Researcher: The target is TsaE from Bacteroidota, a protein involved in making the tRNA modification threonylcarbamoyladenosine. The site is a mostly helical surface that mixes hydrophobic and acidic side chains.

The target sequence is: MDSILLKGLNDIDKAASKILSSIGENRIICFYGEMGAGKTTLIREICKKLGVTDVVTSPTFALVNEYTDENGTPVYHFDFYRIKQIDEVFDFGYEEYFYNPNAICLIEWPELVEPILPSEGVVDIYLKVNQDSSRVIEIVNKTEQ

Our first working design is this 63-residue minibinder: GLYERLAALRREMREVMDKLRAVFLNRDKMSEAEYQRRRAELIAHLNRVYAETEEVEALIAAQ

Structure prediction before any mutation:
């Protein structure tokens, strides 16, 4: 478990680098935190470091936005905030995203789809906002339980 | 008790999800019709378990 304190916007770059250096072979990265904690901002910086040239935004009506990094590796950005029923993930065929061994999945609001999250190969990122508006980012490598 | 039932439901849900993963990873070894049949059966099973899990969680929260 690693922790990073973000005092300002310049620290987001360091946090993104630390996360990328910490994921190892894991391809599913889950971002936990309240609305406005900075999950999408952190994901955008991660995508930038992977060489994604598209404008990265949270999916609005779709559950996933698909990007490609500089090497042609798929990068999938999920936001489950507006999911109403778990079976919506089956309608878009989540299996082809989560079980693609060459892709990276960046997931906002993973707790809303907890049943479909793999038991291994996952890194959990917790963003907590302090009263002074600083953030603490906690990185947890999830192992098979 | 409710907590024991919840734990059992969570284990059952994990088992269904493991089977879904296995069916997906082995889809090349079956016809498309058989794959869709197995997938639909597992999704229906998951939906039943998920609905009961939500009900049990609501009962626990009401304590």
């Amino acid at each position: 478990m690693d922790s990073i304190l973000l005092k300002g916007l310049n620290d987001i770059d360091k946090a993104a680098s630390k996360i990328l250096s910490s994921i190892g072979e894991n391809r599913i990265i889950c971002f936990y935190g309240e609305m406005g904690a900075g999950k999408t901002t952190l994901i955008r910086e991660i995508c930038k470091k992977l060489g994604v040239t598209d404008v990265v935004t949270s999916p609005t009506f779709a559950l996933v936005n698909e990007y490609t990094d500089e090497n042609g590796t798929p990068v999938y950005h999920f936001d489950f905030y507006r999911i109403k029923q778990i079976d919506e993930v089956f309608d878009f065929g989540y299996e082809e995203y989560f079980y693609n061994p060459n892709a990276i999945c960046l997931i906002e609001w993973p707790e809303l789809v907890e049943p479909i999250l793999p038991s291994e190969g996952v890194v959990d990122i917790y963003l907590k906002v302090n009263q002074d508006s600083s953030r603490v980012i906690e990185i947890v490598n999830k192992t098979e339980q | 008790g409710l907590y024991e039932r919840l734990a059992a439901l969570r284990r059952e849900m994990r088992e269904v999800m493991d089977k879904l993963r296995a069916v997906f990873l082995n889809r090349d070894k079956m016809s498309e019709a058989e794959y869709q049949r197995r997938r639909a059966e597992l999704i229906a099973h998951l939906n039943r378990v998920y609905a009961e899990t939500e009900e049990v969680e609501a009962l626990i929260a009401a304590q």

Modeller: All structures and binding effects we discuss come from prediction rather than measurement. Each variant is made from the working design, the best so far, and compared with it.

Researcher: Does Y50E weaken the interaction between binder and target?

Modeller: Yes, it weakens the predicted interaction. Tyr50, on the binder's second helix, rests against the target's Ile86 and Pro115. Glutamate leaves no reliable pose, probably because a charge suits that nonpolar patch poorly. Tyrosine is retained.

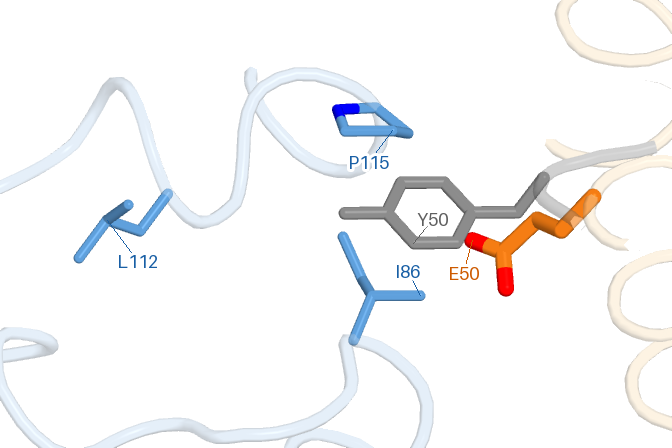
Y50E beside target Ile86, Leu112 and Pro115, with the old side chain gray, the new one orange and target residues blue. The close-ups each come from a single predicted structure, whose polar contacts are dashed; only those that persist from model to model count as bonds in the text.

Researcher: Is binding preserved, improved or reduced following R39H?

Modeller: Greatly reduced, in the prediction. Arg39, on the binder's second helix, hydrogen-bonds to the backbone of target Phe90 and forms a salt bridge with target Glu95. Histidine is shorter and mostly neutral, so it likely cannot do both jobs, and the binder's placement becomes uncertain.

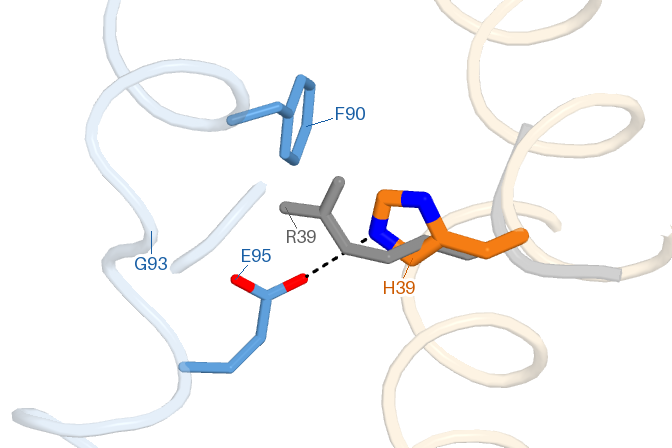
R39H with target Phe90, Gly93 and Glu95.

Researcher: Judge the variant with F24R and Y50S: does binding drop?

Modeller: Yes, predicted binding drops sharply. Phe24, on the binder's first helix, lies against target Glu95, Glu96 and Tyr99, while Tyr50 covers target Ile86 and Pro115. Without the two rings, no dependable pose emerges. Lost packing is a plausible cause, but I cannot apportion it between the mutations.

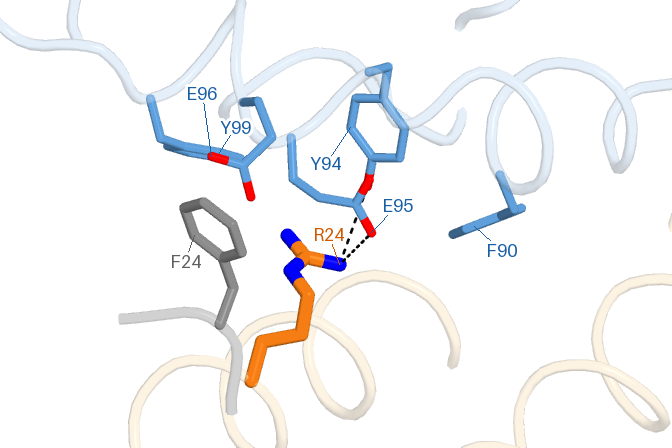
F24R among target Phe90, Tyr94, Glu95, Glu96 and Tyr99.

Researcher: Do R5E and A58E together weaken the interaction?

Modeller: No, the modelled interaction is essentially unaffected. Binder positions 5 and 58, on the first and second helices respectively, make no lasting target contact before or after, which probably explains the tolerance. Neither mutation is kept.

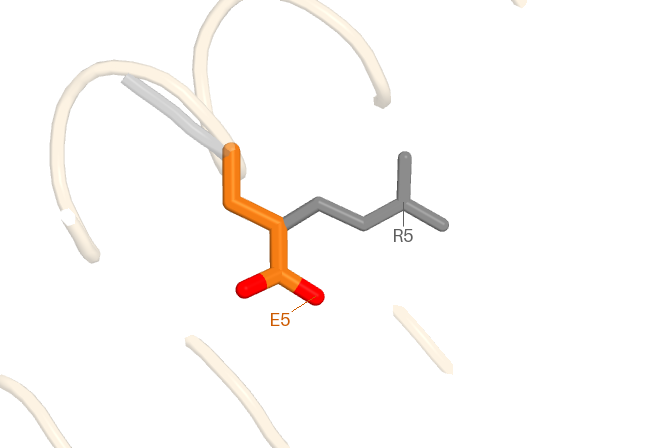
R5E, with the old binder laid onto the new pose and no target residue near enough to draw.

Researcher: Is binding preserved, improved or reduced after M17W?

Modeller: Reduced, as computed. Met17, on the binder's first helix, nestles against target Pro115 and Ile116. Tryptophan gives no trustworthy pose, and its large, rigid ring system may not fit where flexible methionine does.

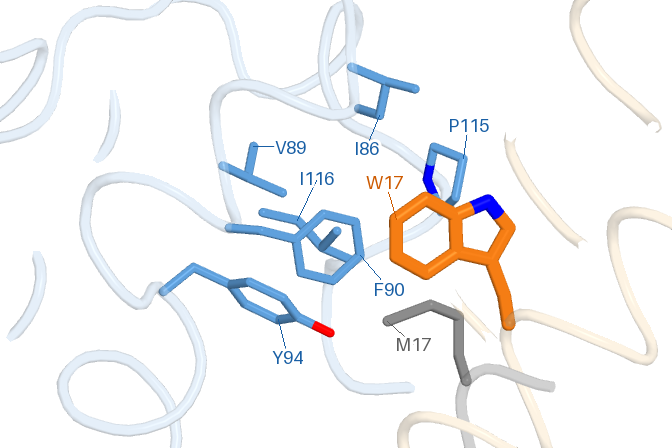
M17W among target Ile86, Val89, Phe90, Tyr94, Pro115 and Ile116.

Researcher: Judge M17F: does binding drop?

Modeller: Yes, it is predicted to drop. Phenylalanine is smaller than tryptophan, yet the pose is again uncertain. Both are hydrophobic, so the fit against target Pro115 and Ile116 seems to depend on shape or flexibility too. Met17 stays.

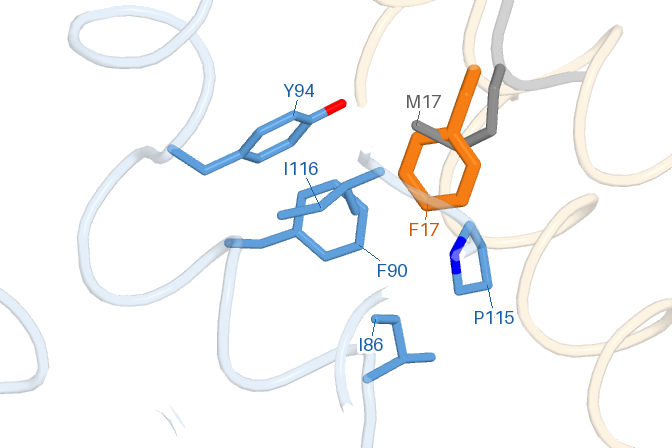
M17F among target Ile86, Phe90, Tyr94, Pro115 and Ile116.

Researcher: Does combining M13D with I43F weaken the interaction?

Modeller: Yes, the predicted interaction weakens greatly. Met13, on the binder's first helix, touches target Pro115, and Ile43, on the second, touches target Phe90. The variant cannot be placed reliably. Aspartate may bring an unpaired charge against the proline, or the new ring may crowd Phe90, but this pair does not separate those possibilities.

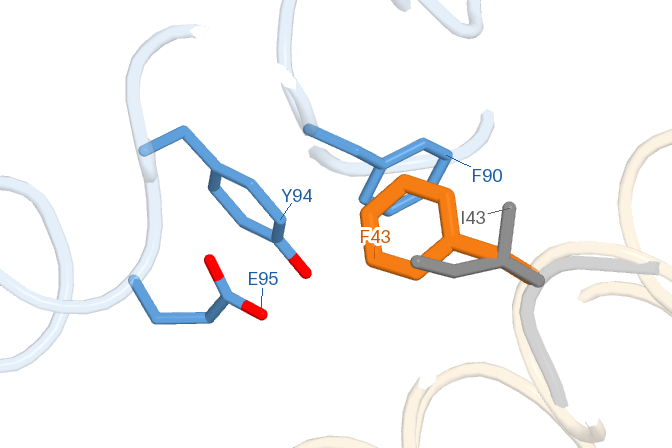
I43F near target Phe90, Tyr94 and Glu95, with the variant laid onto the earlier design's pose.

Researcher: With F24R and R39N, is binding preserved, improved or reduced?

Modeller: Much reduced, the prediction says, and the pose is unresolved. The binder gives up both the ring lying on target Glu95, Glu96 and Tyr99 and the arginine linking Glu95 with the Phe90 backbone. Either loss could contribute.

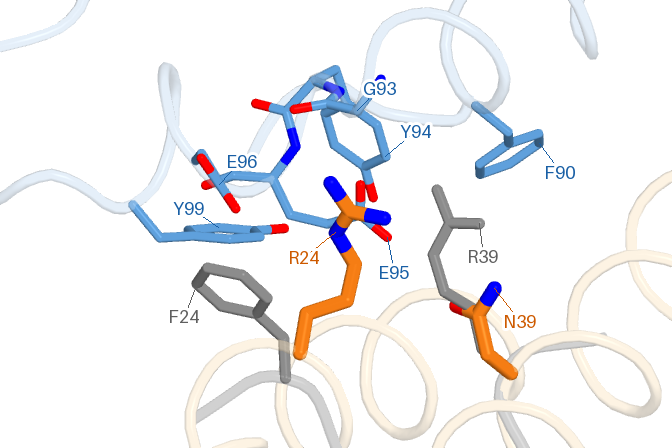
F24R and R39N laid onto the earlier design's pose, near target Phe90, Gly93, Tyr94, Glu95, Glu96 and Tyr99.

Researcher: Judge R39K: does binding drop?

Modeller: Yes, computed binding drops, though less than with histidine. There is no firm pose to inspect, but lysine may retain some attraction to target Glu95. It lacks arginine's broad guanidinium group, which can engage that carboxylate and the Phe90 backbone at once.

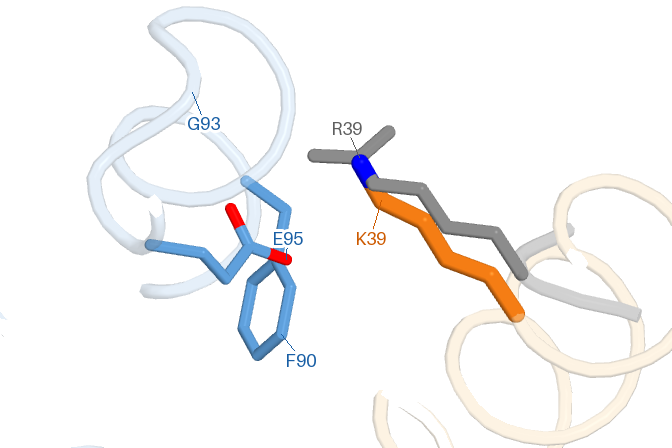
R39K with target Phe90, Gly93 and Glu95.

Researcher: Does R39N alone weaken the interaction?

Modeller: Yes, the modelled interaction weakens severely, leaving no settled pose. Asparagine can donate hydrogen bonds, but it is uncharged and probably too short to replace arginine's links to target Phe90 and Glu95. The three replacements suggest that both charge and geometry matter, and Arg39 remains.

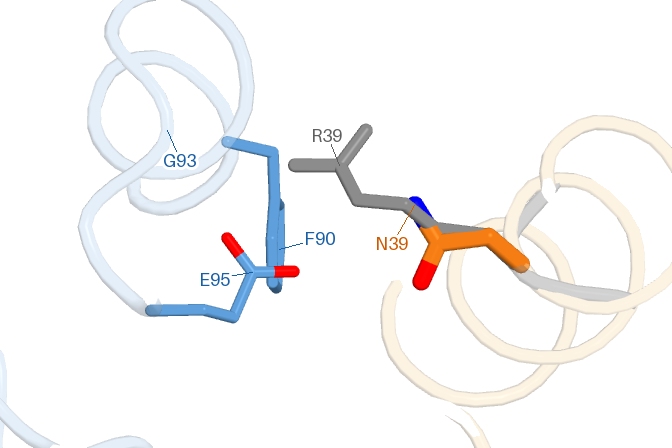
R39N laid onto the earlier design's pose, beside target Phe90, Gly93 and Glu95.

Researcher: Is binding preserved, improved or reduced following F24K?

Modeller: Predicted binding is greatly reduced. Lysine might seem a natural partner for target Glu95 and Glu96, yet no convincing pose results. I infer that a flat ring against those residues and Tyr99 is worth more here than an opposite charge.

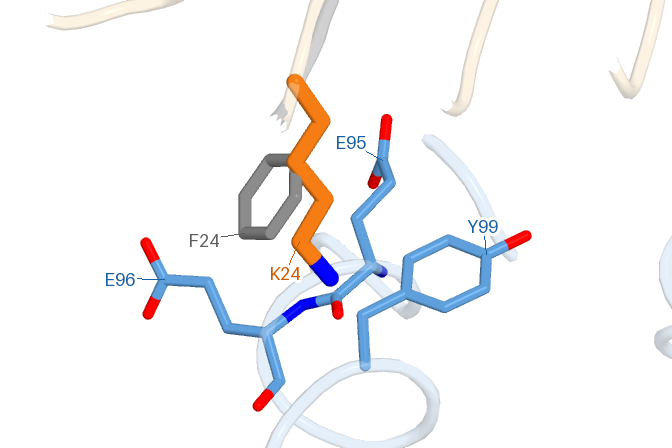
F24K laid onto the earlier design's pose, beside target Glu95, Glu96 and Tyr99.

Researcher: Judge F24E with L46V: does binding drop?

Modeller: Yes, it is expected to drop steeply. Glutamate replaces the binder's ring beside target Glu95 and Glu96, which may repel it. Valine shortens Leu46, which reaches target Phe90 from the second helix. The pose is uncertain and neither mutation is isolated. The working design is still the starting sequence.

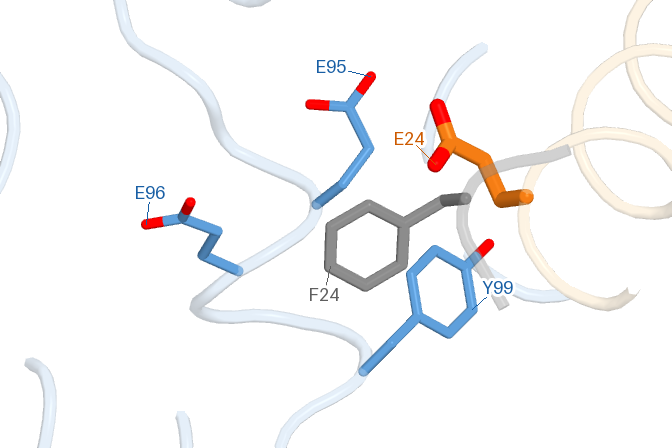
F24E with target Glu95, Glu96 and Tyr99.

Researcher: Does M13N weaken the interaction?

Modeller: No, the predicted interaction tightens greatly. Methionine only leans on target Pro115, whereas asparagine keeps that contact and hydrogen-bonds to the proline's backbone, presumably donating to its carbonyl oxygen. Elsewhere, binder Asn47 gains a hydrogen bond to target Asp87, so the benefit may extend beyond the mutated position. M13N enters the working design.

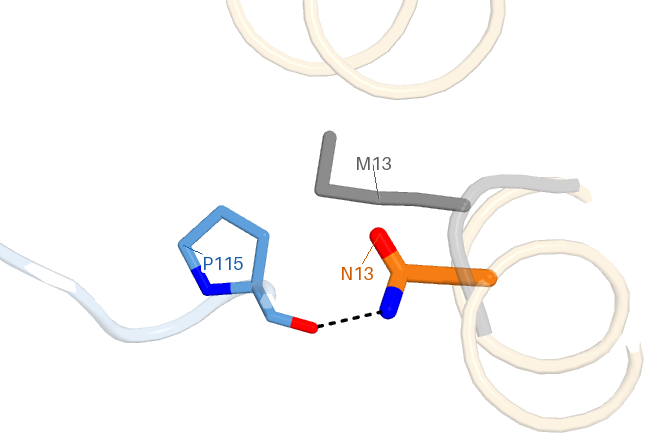
M13N beside target Pro115.

Researcher: Is binding preserved, improved or reduced after N47E?

Modeller: Reduced, as modelled. On the binder's second helix, Asn47's hydrogen bond to target Asp87 gives way to a negative charge near that same carboxylate. Repulsion and the lost bond probably both count. We keep Asn47.

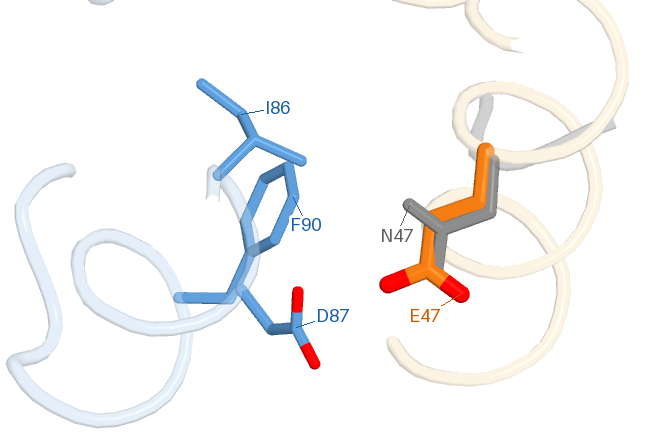
N47E with target Ile86, Asp87 and Phe90.

Researcher: Judge Y50I: does binding drop?

Modeller: No, predicted binding climbs. Tyrosine contacts target Ile86 and Pro115, while isoleucine here contacts only Pro115, so the contacts do not explain the gain. Taken with Y50E, this suggests that nonpolar character matters more than an aromatic ring. Y50I joins M13N in the working design.

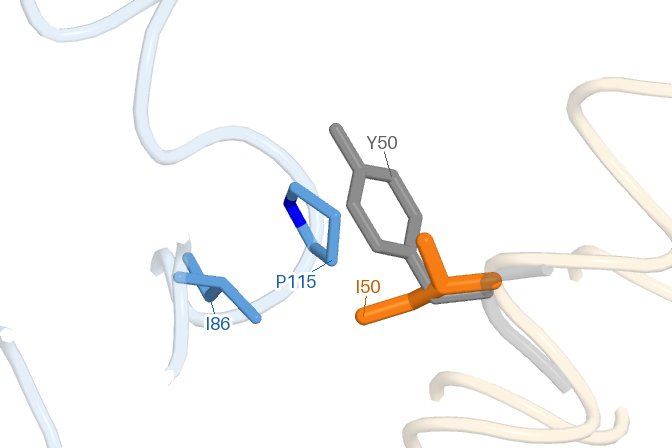
Y50I beside target Ile86 and Pro115.

Researcher: Does N47H weaken the interaction?

Modeller: No, the computed interaction is about the same. Histidine, like asparagine, hydrogen-bonds to target Asp87, so either donor appears to serve. The working design retains Asn47.

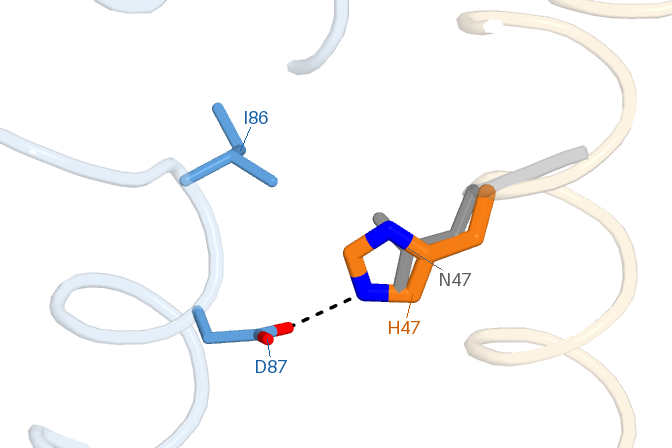
N47H beside target Ile86 and Asp87.

Researcher: Following L20I and R21V, is binding preserved, improved or reduced?

Modeller: Improved, in the prediction. Both sit on the binder's first helix and keep their target partners, Phe90 for position 20 and Tyr99 for position 21. Binder Arg39 gains packing against Phe90, while binder Arg14 loses its packing against target Ser119. The beta-branched side chains may seat the helices a little differently, but neither can be credited alone. Both are carried forward.

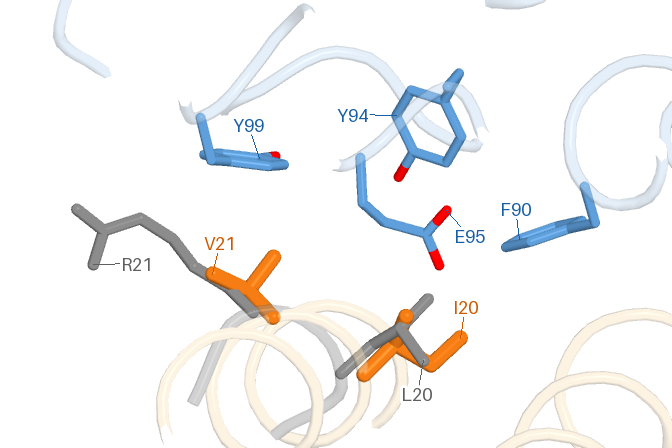
L20I and R21V with target Phe90, Tyr94, Glu95 and Tyr99.

Researcher: Which design ranks best overall?

Modeller: The one carrying M13N, L20I, R21V and Y50I. It has a confidently modelled interface and is predicted to bind far better than the start.

Its sequence is: GLYERLAALRRENREVMDKIVAVFLNRDKMSEAEYQRRRAELIAHLNRVIAETEEVEALIAAQ

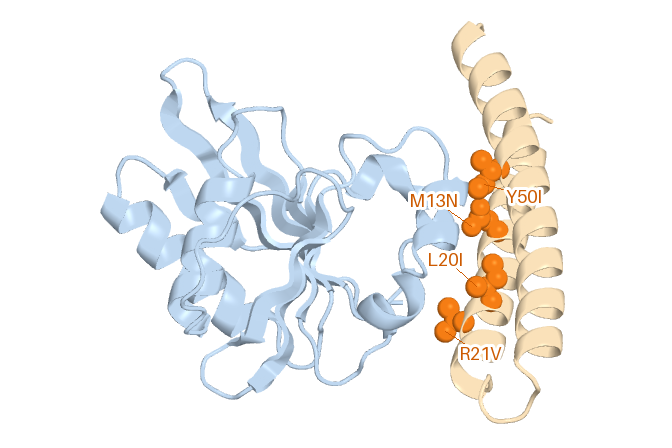
The whole final complex, with the target pale blue, the binder pale orange and side chains that differ from the start as orange spheres.

Researcher: What does this target want from a binder?

Modeller: The predictions favor hydrophobic packing combined with well-placed hydrogen-bond donors. Binder Ile20, Ile43 and Leu46 gather around target Phe90. Flexible Met17 meets target Ile116, and aliphatic Ile50 reaches both target Ile86 and Pro115 in the final complex. Binder Val21 and Phe24 share target Tyr99, with the Phe24 ring also covering Glu95 and Glu96.

Among the binder's polar positions, they favor arginine at 39 for target Glu95 and the Phe90 backbone, asparagine at 13 for the Pro115 backbone, and asparagine or histidine at 47 for Asp87. Binder Arg14 also hydrogen-bonds to target Ser119, though no variant tests its importance.

They disfavor aromatic bulk at binder position 17, glutamate at 47 or 50, and even lysine in place of Arg39. They also argue against trading Phe24 for a charged side chain, however inviting the target's nearby acids look.